# A minibinder against the chemotaxis protein CheW

Target, CheW: MSTLQKEQYIELAVGQETCAIRIEEVHEIIKMLSITDIPFSRNEVKGVVNLRGKVVCVMSLRNLLGMPDEPHTRATRIVVVRYRDEFVGLIVDKVNKVTTYGEIHPPSSGQGRGREGVFMGIGQREDQLIGILKLEEILGG

Starting binder: GKKEKEIEKMVDKNMVQFLNQYGFLVGPNIDVNSPEYNAFLRKALLKLAKEYVKEQKEFKKKLKEQQ

Co-folded model of the target and the binder:
């Protein structure tokens, strides 16, 4: 609690883009687990995993952002986030780092795919602009 | 047996959890309340539960062999 006076973010690689999630929303980051396919799931839903006895739904962040899947690599991770008091696993291409942003701008127009905007803010780090994901928009549909 | 009851309890709990928390992720043309979907979901969650129990048994066996 006391060590998080300035909000921290986890930067993620997804396709050719870098985006971020508030660290408060992340439960843990794990290597790929065996995924059990769920019948009739939406395309972005890859199935479920058993995380220490609990069923956790796993989704492709690429697909949620409108990108096609690619084969997994050694860098591929599942970022387990908390959403509405439950866990959802997000498959990402790579977890880059934990950081803070000096300035966070409001999203001026939708970055990424879609007209509703999937970002809650734009973090600025040096010359780079990083979209901070709005989990409610990308998971709630 | 006691293991079969444990697996059935896991599946029942996981069915309720999945439908409550993840039902909105099922495709738009599927009624999550239909008996057909529930049968498919139960089969998938039964597989997951059996794999979990098997992995727990294998993990405990490896710990004993190391000691």
């Amino acid at each position: 609690m006391s060590t998080l006076q300035k909000e921290q973010y986890i930067e993620l690689a997804v396709g050719q883009e870098t985006c971020a999630i508030r660290i408060e929303e992340v439960h843990e980051i794990i290597k790929m687990l065996s995924i059990t396919d769920i019948p009739f799931s939406r395309n972005e839903v890859k199935g479920v995993v058993n995380l220490r006895g609990k069923v956790v739904c796993v989704m492709s962040l690429r697909n949620l952002l409108g990108m096609p899947d690619e084969p997994h690599t050694r860098a591929t991770r599942i970022v387990v986030v908390r959403y509405r008091d439950e866990f959802v696993g997000l498959i990402v291409d790579k977890v880059n780092k934990v950081t803070t942003y000096g300035e966070i701008h409001p999203p001026s127009s939708g970055q990424g795919r879609g007209r509703e905007g999937v970002f809650m803010g734009i973090g600025q780090r040096e010359d780079q602009l990083i979209g901070i994901l709005k989990l409610e928009e990308i998971l709630g549909g | 047996g006691k293991k079969e009851k444990e697996i059935e309890k896991m599946v029942d709990k996981n069915m309720v959890q999945f439908l409550n928390q993840y039902g909105f992720l099922v495709g738009p043309n599927i009624d999550v309340n239909s008996p057909e979907y529930n049968a498919f979901l139960r089969k998938a969650l039964l597989k997951l539960a059996k794999e979990y129990v098997k992995e727990q048994k294998e993990f405990k066996k490896k710990l004993k062999e190391q000691q």

All structures and effects here are computed, not measured: each outcome comes from comparing predicted interfaces.

## The helices and the target's strands

Under Q17->V, the predicted affinity barely moves, and the starting design remains the template. In the binder's first helix, Q17 hydrogen-bonds to the backbone of target V55. Valine packs against that residue instead, while binder K47 and L48 pick up target T36. The hydrogen bond appears replaceable.

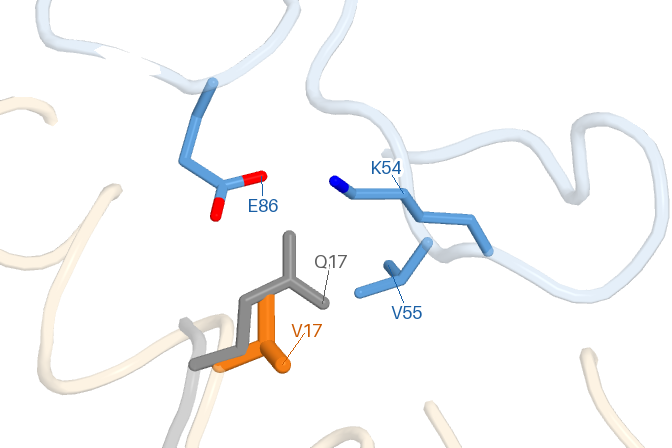
Q17->V near target K54, V55 and E86, with the old side chain gray, the new one orange and target residues blue. Each close-up shows one of several predicted models, with close polar atoms joined by dashes; the text follows the consensus of the predictions, so the two can differ.

In the variant combining I30->E and L48->Y, the modelled hold on the target is far weaker. In the template, I30 in the binder's loop rests on target F40, and L48 in the second helix lies against target V49, N50 and V55. The variant cannot be placed reliably. A charge beside an aromatic ring or a bulky tyrosine against the strands could each be responsible.

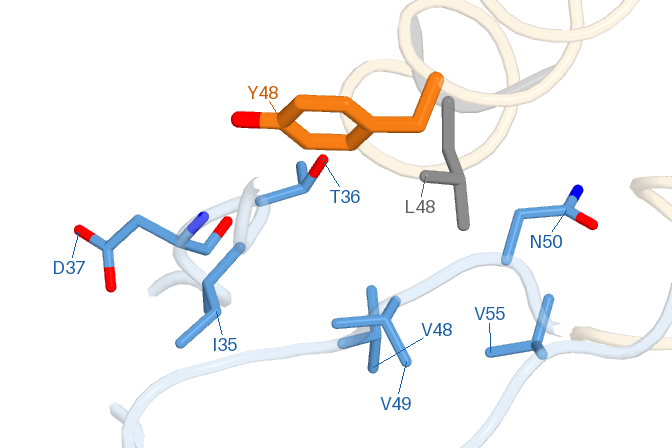
L48->Y, overlaid on the template's pose, with target I35, T36, D37, V48, V49, N50 and V55.

Put simply, F18->D is predicted to make the binder stick far less tightly. The ring of F18, in the first helix, covers target I38 and V48; with aspartate, no convincing complex forms. The likely cost is twofold: hydrophobic packing disappears, and a charge lands where nonpolar neighbours cannot compensate for its loss of water.

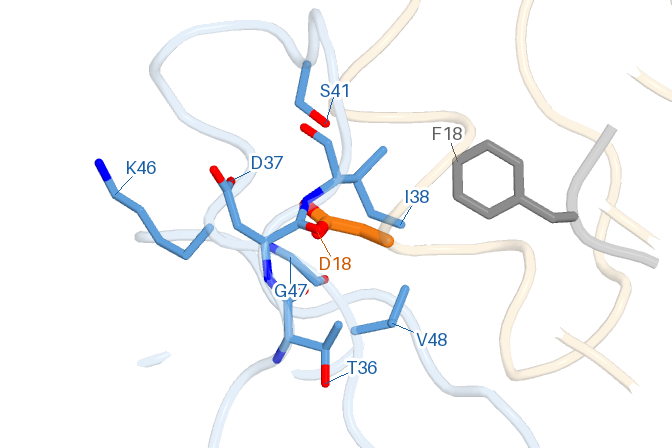
F18->D, superimposed on the template's pose, with target T36, D37, I38, S41, K46, G47 and V48.

The Q21->A variant is predicted to be the stronger binder, and it becomes the template. Both glutamine and alanine touch target E86 from the first helix, and binder L48 gains contact with target T36. Alanine favors helices and takes little room, which may let this one seat more comfortably.

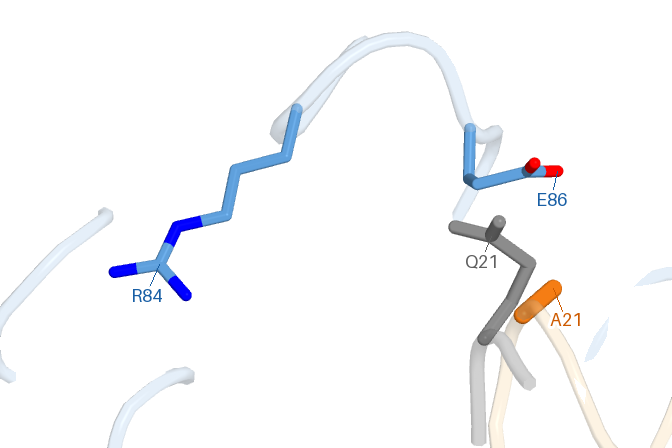
Q21->A beside target R84 and E86.

## The second helix around target N50

Under Y52->I, the computed affinity moves upward, and this substitution joins the template. Tyrosine lies against target N50, R52 and G53. Isoleucine keeps N50 and G53, and binder E55 now hydrogen-bonds to target N50. Elsewhere, binder Y22, I30 and A44 lose contacts with target V55, S41 and I38, respectively. The compact side chain may allow a better local fit, though this mixed exchange does not settle the cause.

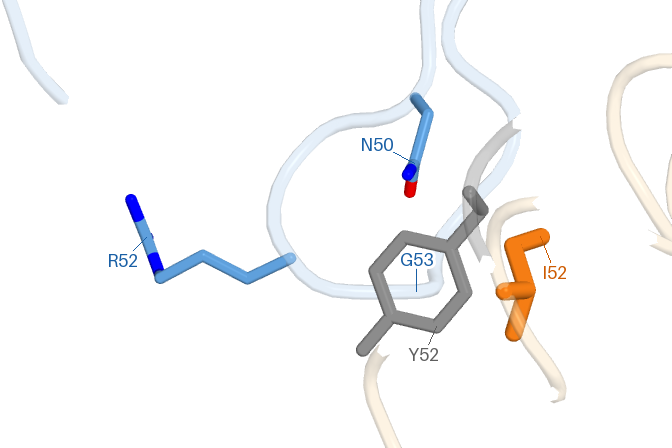
Y52->I with target N50, R52 and G53.

In the E51->K variant, the predicted hold is weaker, so the template stays. Binder E51 only grazes target N50, whereas lysine hydrogen-bonds to target S34. Meanwhile, binder I52 leaves target G53 and binder E55 loses its bond to target N50. The new bond apparently does not repay the disturbance to its neighbours.

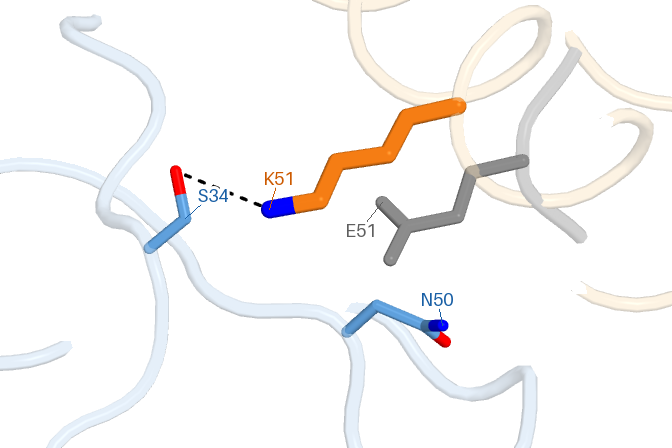
E51->K with target S34 and N50.

## Both helices along the interface

Together, A21->T and Y37->H are expected to make the binder stick much less tightly. In the template, A21 touches target E86, and Y37 in the second helix hydrogen-bonds to the backbone of target P39. The variant has no dependable binding position. Branched threonine may suit the helix poorly, or histidine may be too short to replace tyrosine; this pair cannot tell us which.

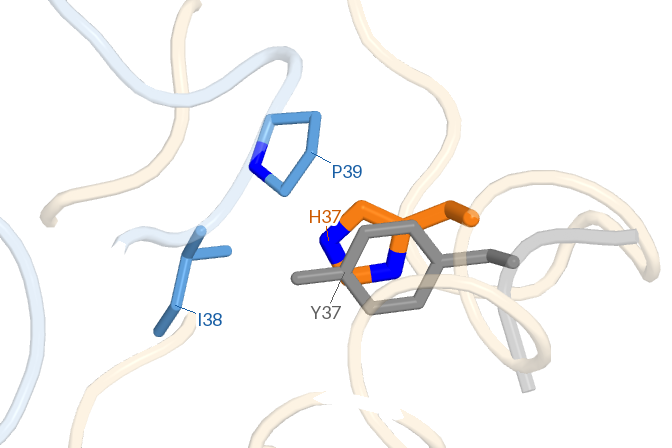
Y37->H beside target I38 and P39.

The variant with A21->R and I52->T is, by prediction, much the weaker binder. Its new contacts look attractive: R21 adds a salt bridge with target E86, T52 hydrogen-bonds to target N50, and binder F18 reaches target C57. However, position 52 no longer touches target G53, and binder Q17 and Y22 lose bonds to the backbone of target V55 and C57. The polar gains may come at the expense of overall fit, but neither substitution can be blamed alone.

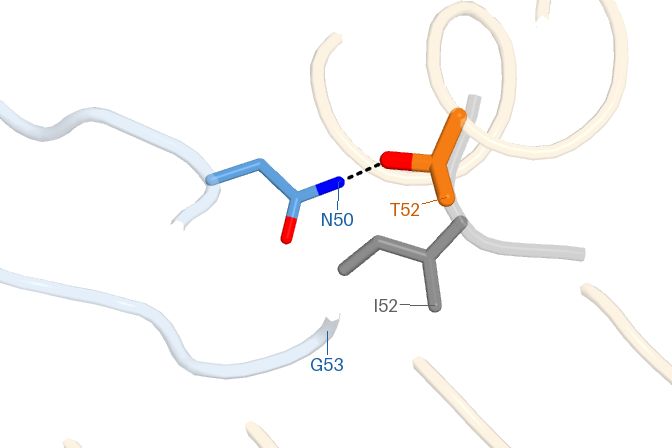
I52->T with target N50 and G53.

Under L48->H, the modelled affinity moves downward. In this template, leucine packs against target N50. Histidine keeps that contact, adds target V48 and V49, and both touches and hydrogen-bonds to target T36, while binder I52 loses target G53. More contacts need not mean a better fit: a polar ring may suit this partly hydrophobic surface less well than leucine.

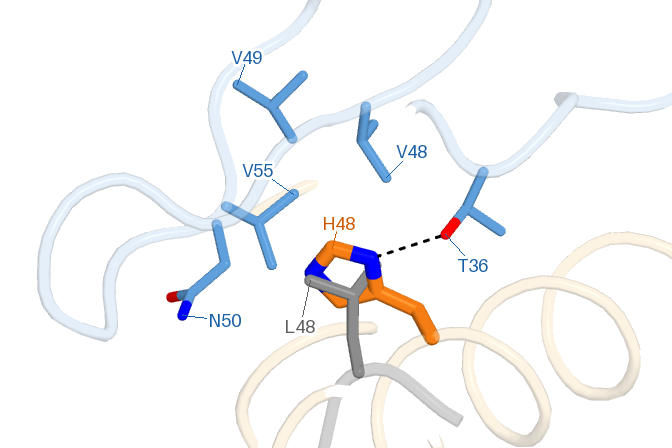
L48->H among target T36, V48, V49, N50 and V55.

## The binder's loop and first helix

In the G27->R variant, the predicted hold is stronger, and R27 is carried forward. Glycine in the binder's loop makes no persistent contact. Arginine packs against target F40 and S41, and its backbone hydrogen-bonds to that of F40; binder L45 also gains target I38. With no salt bridge appearing, the benefit probably comes from the long side chain's packing and a better-positioned backbone.

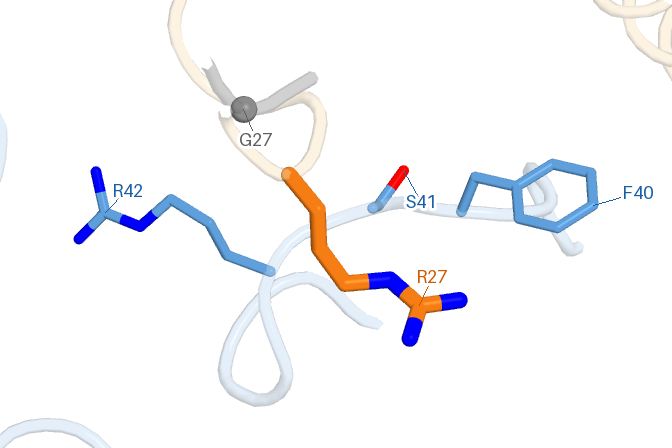
G27->R with target F40, S41 and R42.

L25->E is predicted to make the binder stick far less tightly. At the end of the first helix, L25 packs against target V45 and M59 and shares a backbone-to-backbone hydrogen bond with target R42. The glutamate variant finds no reliable pose, plausibly because this hydrophobic patch offers its charge no partner.

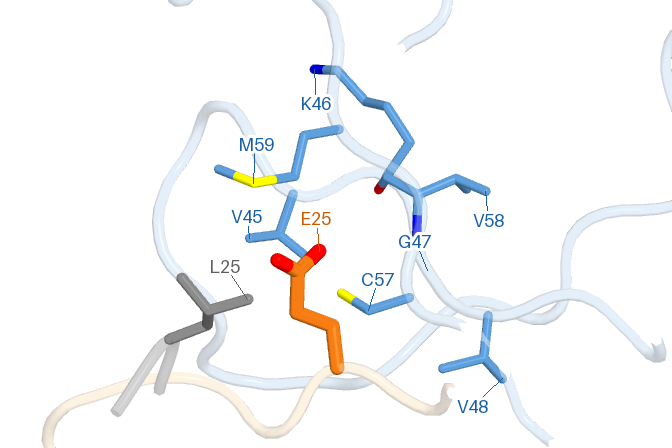
L25->E, laid over the template's pose, with target V45, K46, G47, V48, C57, V58 and M59.

The L25->H variant is also computed to be a far weaker binder, with its position on the target left uncertain. Histidine is largely uncharged, so charge alone is unlikely to explain both results. Target V45 and M59 seem to need a nonpolar partner shaped like leucine.

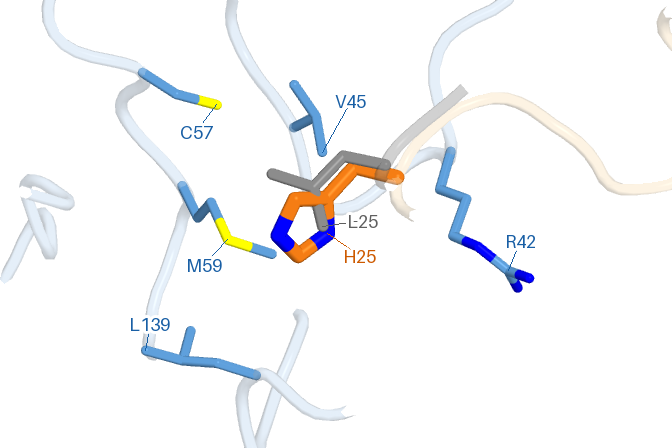
L25->H with target R42, V45, C57, M59 and L139.

Under N14->K with R27->H, the predicted affinity falls. In the first helix, K14 keeps asparagine's contact with target V55 and adds a hydrogen bond to the backbone of target G53. In the loop, H27 retains the backbone bond to target F40 but loses arginine's packing on F40 and S41. That loss is a plausible cause, although the lysine may contribute.

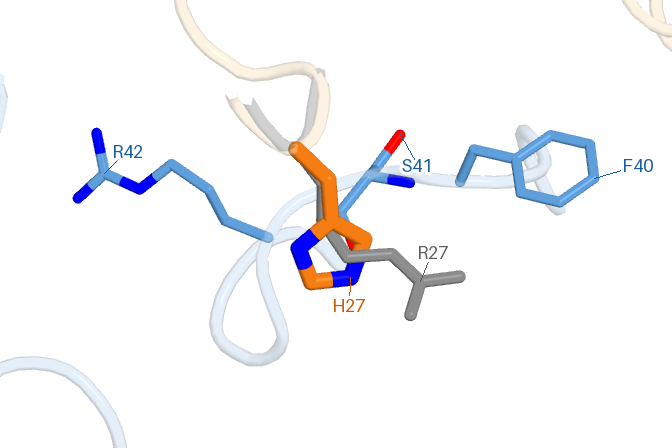
R27->H with target F40, S41 and R42.

In the variant pairing Y22->M with I30->L, the computed hold is far weaker, and no trustworthy complex emerges. In the template, Y22 packs against target V56 and C57 and hydrogen-bonds to the backbone of target C57 and F87, while I30 rests on target F40. Methionine lacks both ring and hydroxyl, making it the likelier culprit, but the milder leucine substitution is not tested alone.

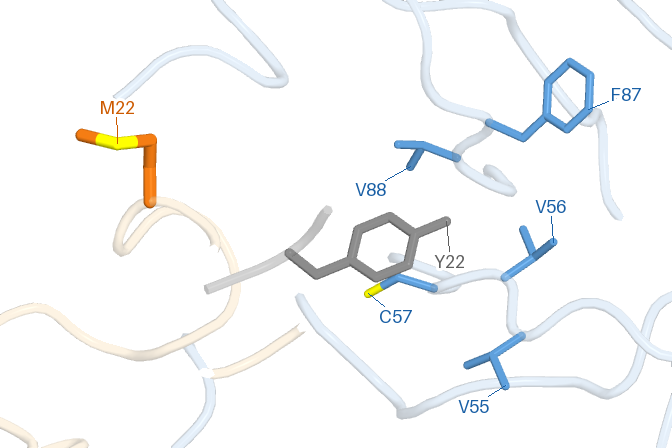
Y22->M, placed on the template's pose, with target V55, V56, C57, F87 and V88.

## The flanks of the interface

Combining N14->H and Y37->F is expected to make the binder stick less tightly. Position 14 still touches target V55, and position 37 still touches target F40. Binder F40 gains target P39, while binder L45 loses target I38. These modest shifts do not clearly explain the decline or assign it to either substitution.

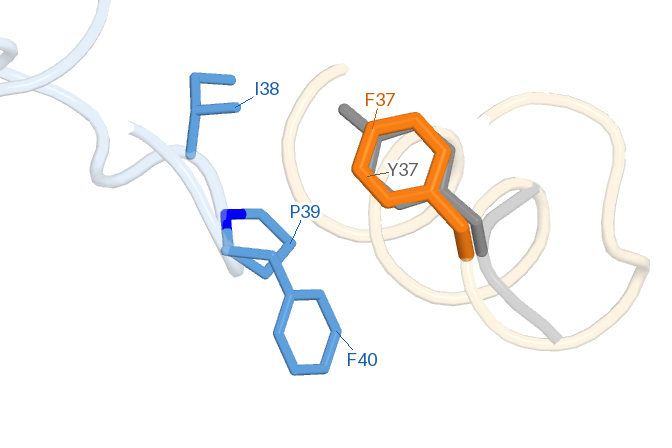
Y37->F with target I38, P39 and F40.

The Q17->T variant is predicted to be neither appreciably stronger nor weaker, and the template is retained. Threonine gives up glutamine's bond to the backbone of target V55 and merely brushes that residue. As with valine, losing this bond seems to cost little.

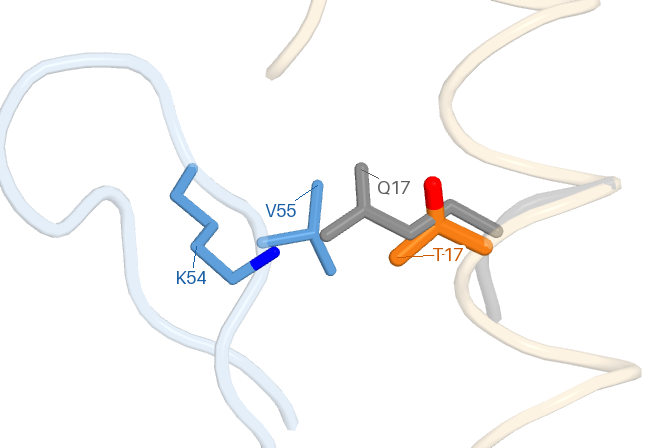
Q17->T beside target K54 and V55.

Under F24->Y with K47->P, the modelled affinity rises, and both substitutions are kept. In the first helix, F24 only skims target R42 and L139, whereas Y24 hydrogen-bonds to R42 through its own backbone, not its new hydroxyl. Position 47 has no lasting target contact as either lysine or proline. Proline usually disrupts helices and might reshape the second one, so the gain belongs to the pair and its cause remains uncertain.

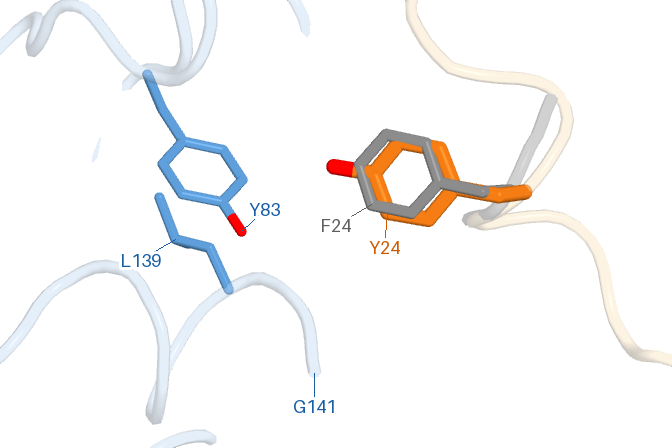
F24->Y with target Y83, L139 and G141.

## What CheW asks of a binder

The best design carries Q21->A, F24->Y, G27->R, K47->P and Y52->I. It is predicted to bind far better than the starting design, with a confidently modelled interface.

Final binder: GKKEKEIEKMVDKNMVQFLNAYGYLVRPNIDVNSPEYNAFLRKALLPLAKEIVKEQKEFKKKLKEQQ

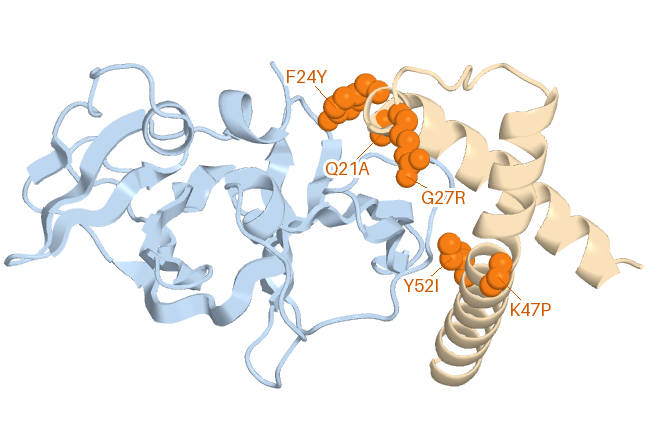
The final complex, with the target pale blue, the binder pale orange and side chains that differ from the start as orange spheres.

The predictions favor a hydrophobic core, with binder F18 on target I38 and V48 and binder L25 on target V45, C57 and M59. Avoid charge at either position, and histidine at 25. Binder Y22, bonded to the target's backbone, and I30, on target F40, also look worth keeping, though both are changed only in paired substitutions.

Around that core, the models prefer small alanine at binder position 21, leucine at 48 and isoleucine at 52 near target N50, and arginine at 27 along target F40 and S41. Glutamate fares better than lysine at 51, position 17 tolerates valine or threonine, and Y24 and P47 are supported only together. Avoid adding hydrogen bonds or salt bridges at the cost of existing contacts: several variants make that trade and are predicted to bind more weakly.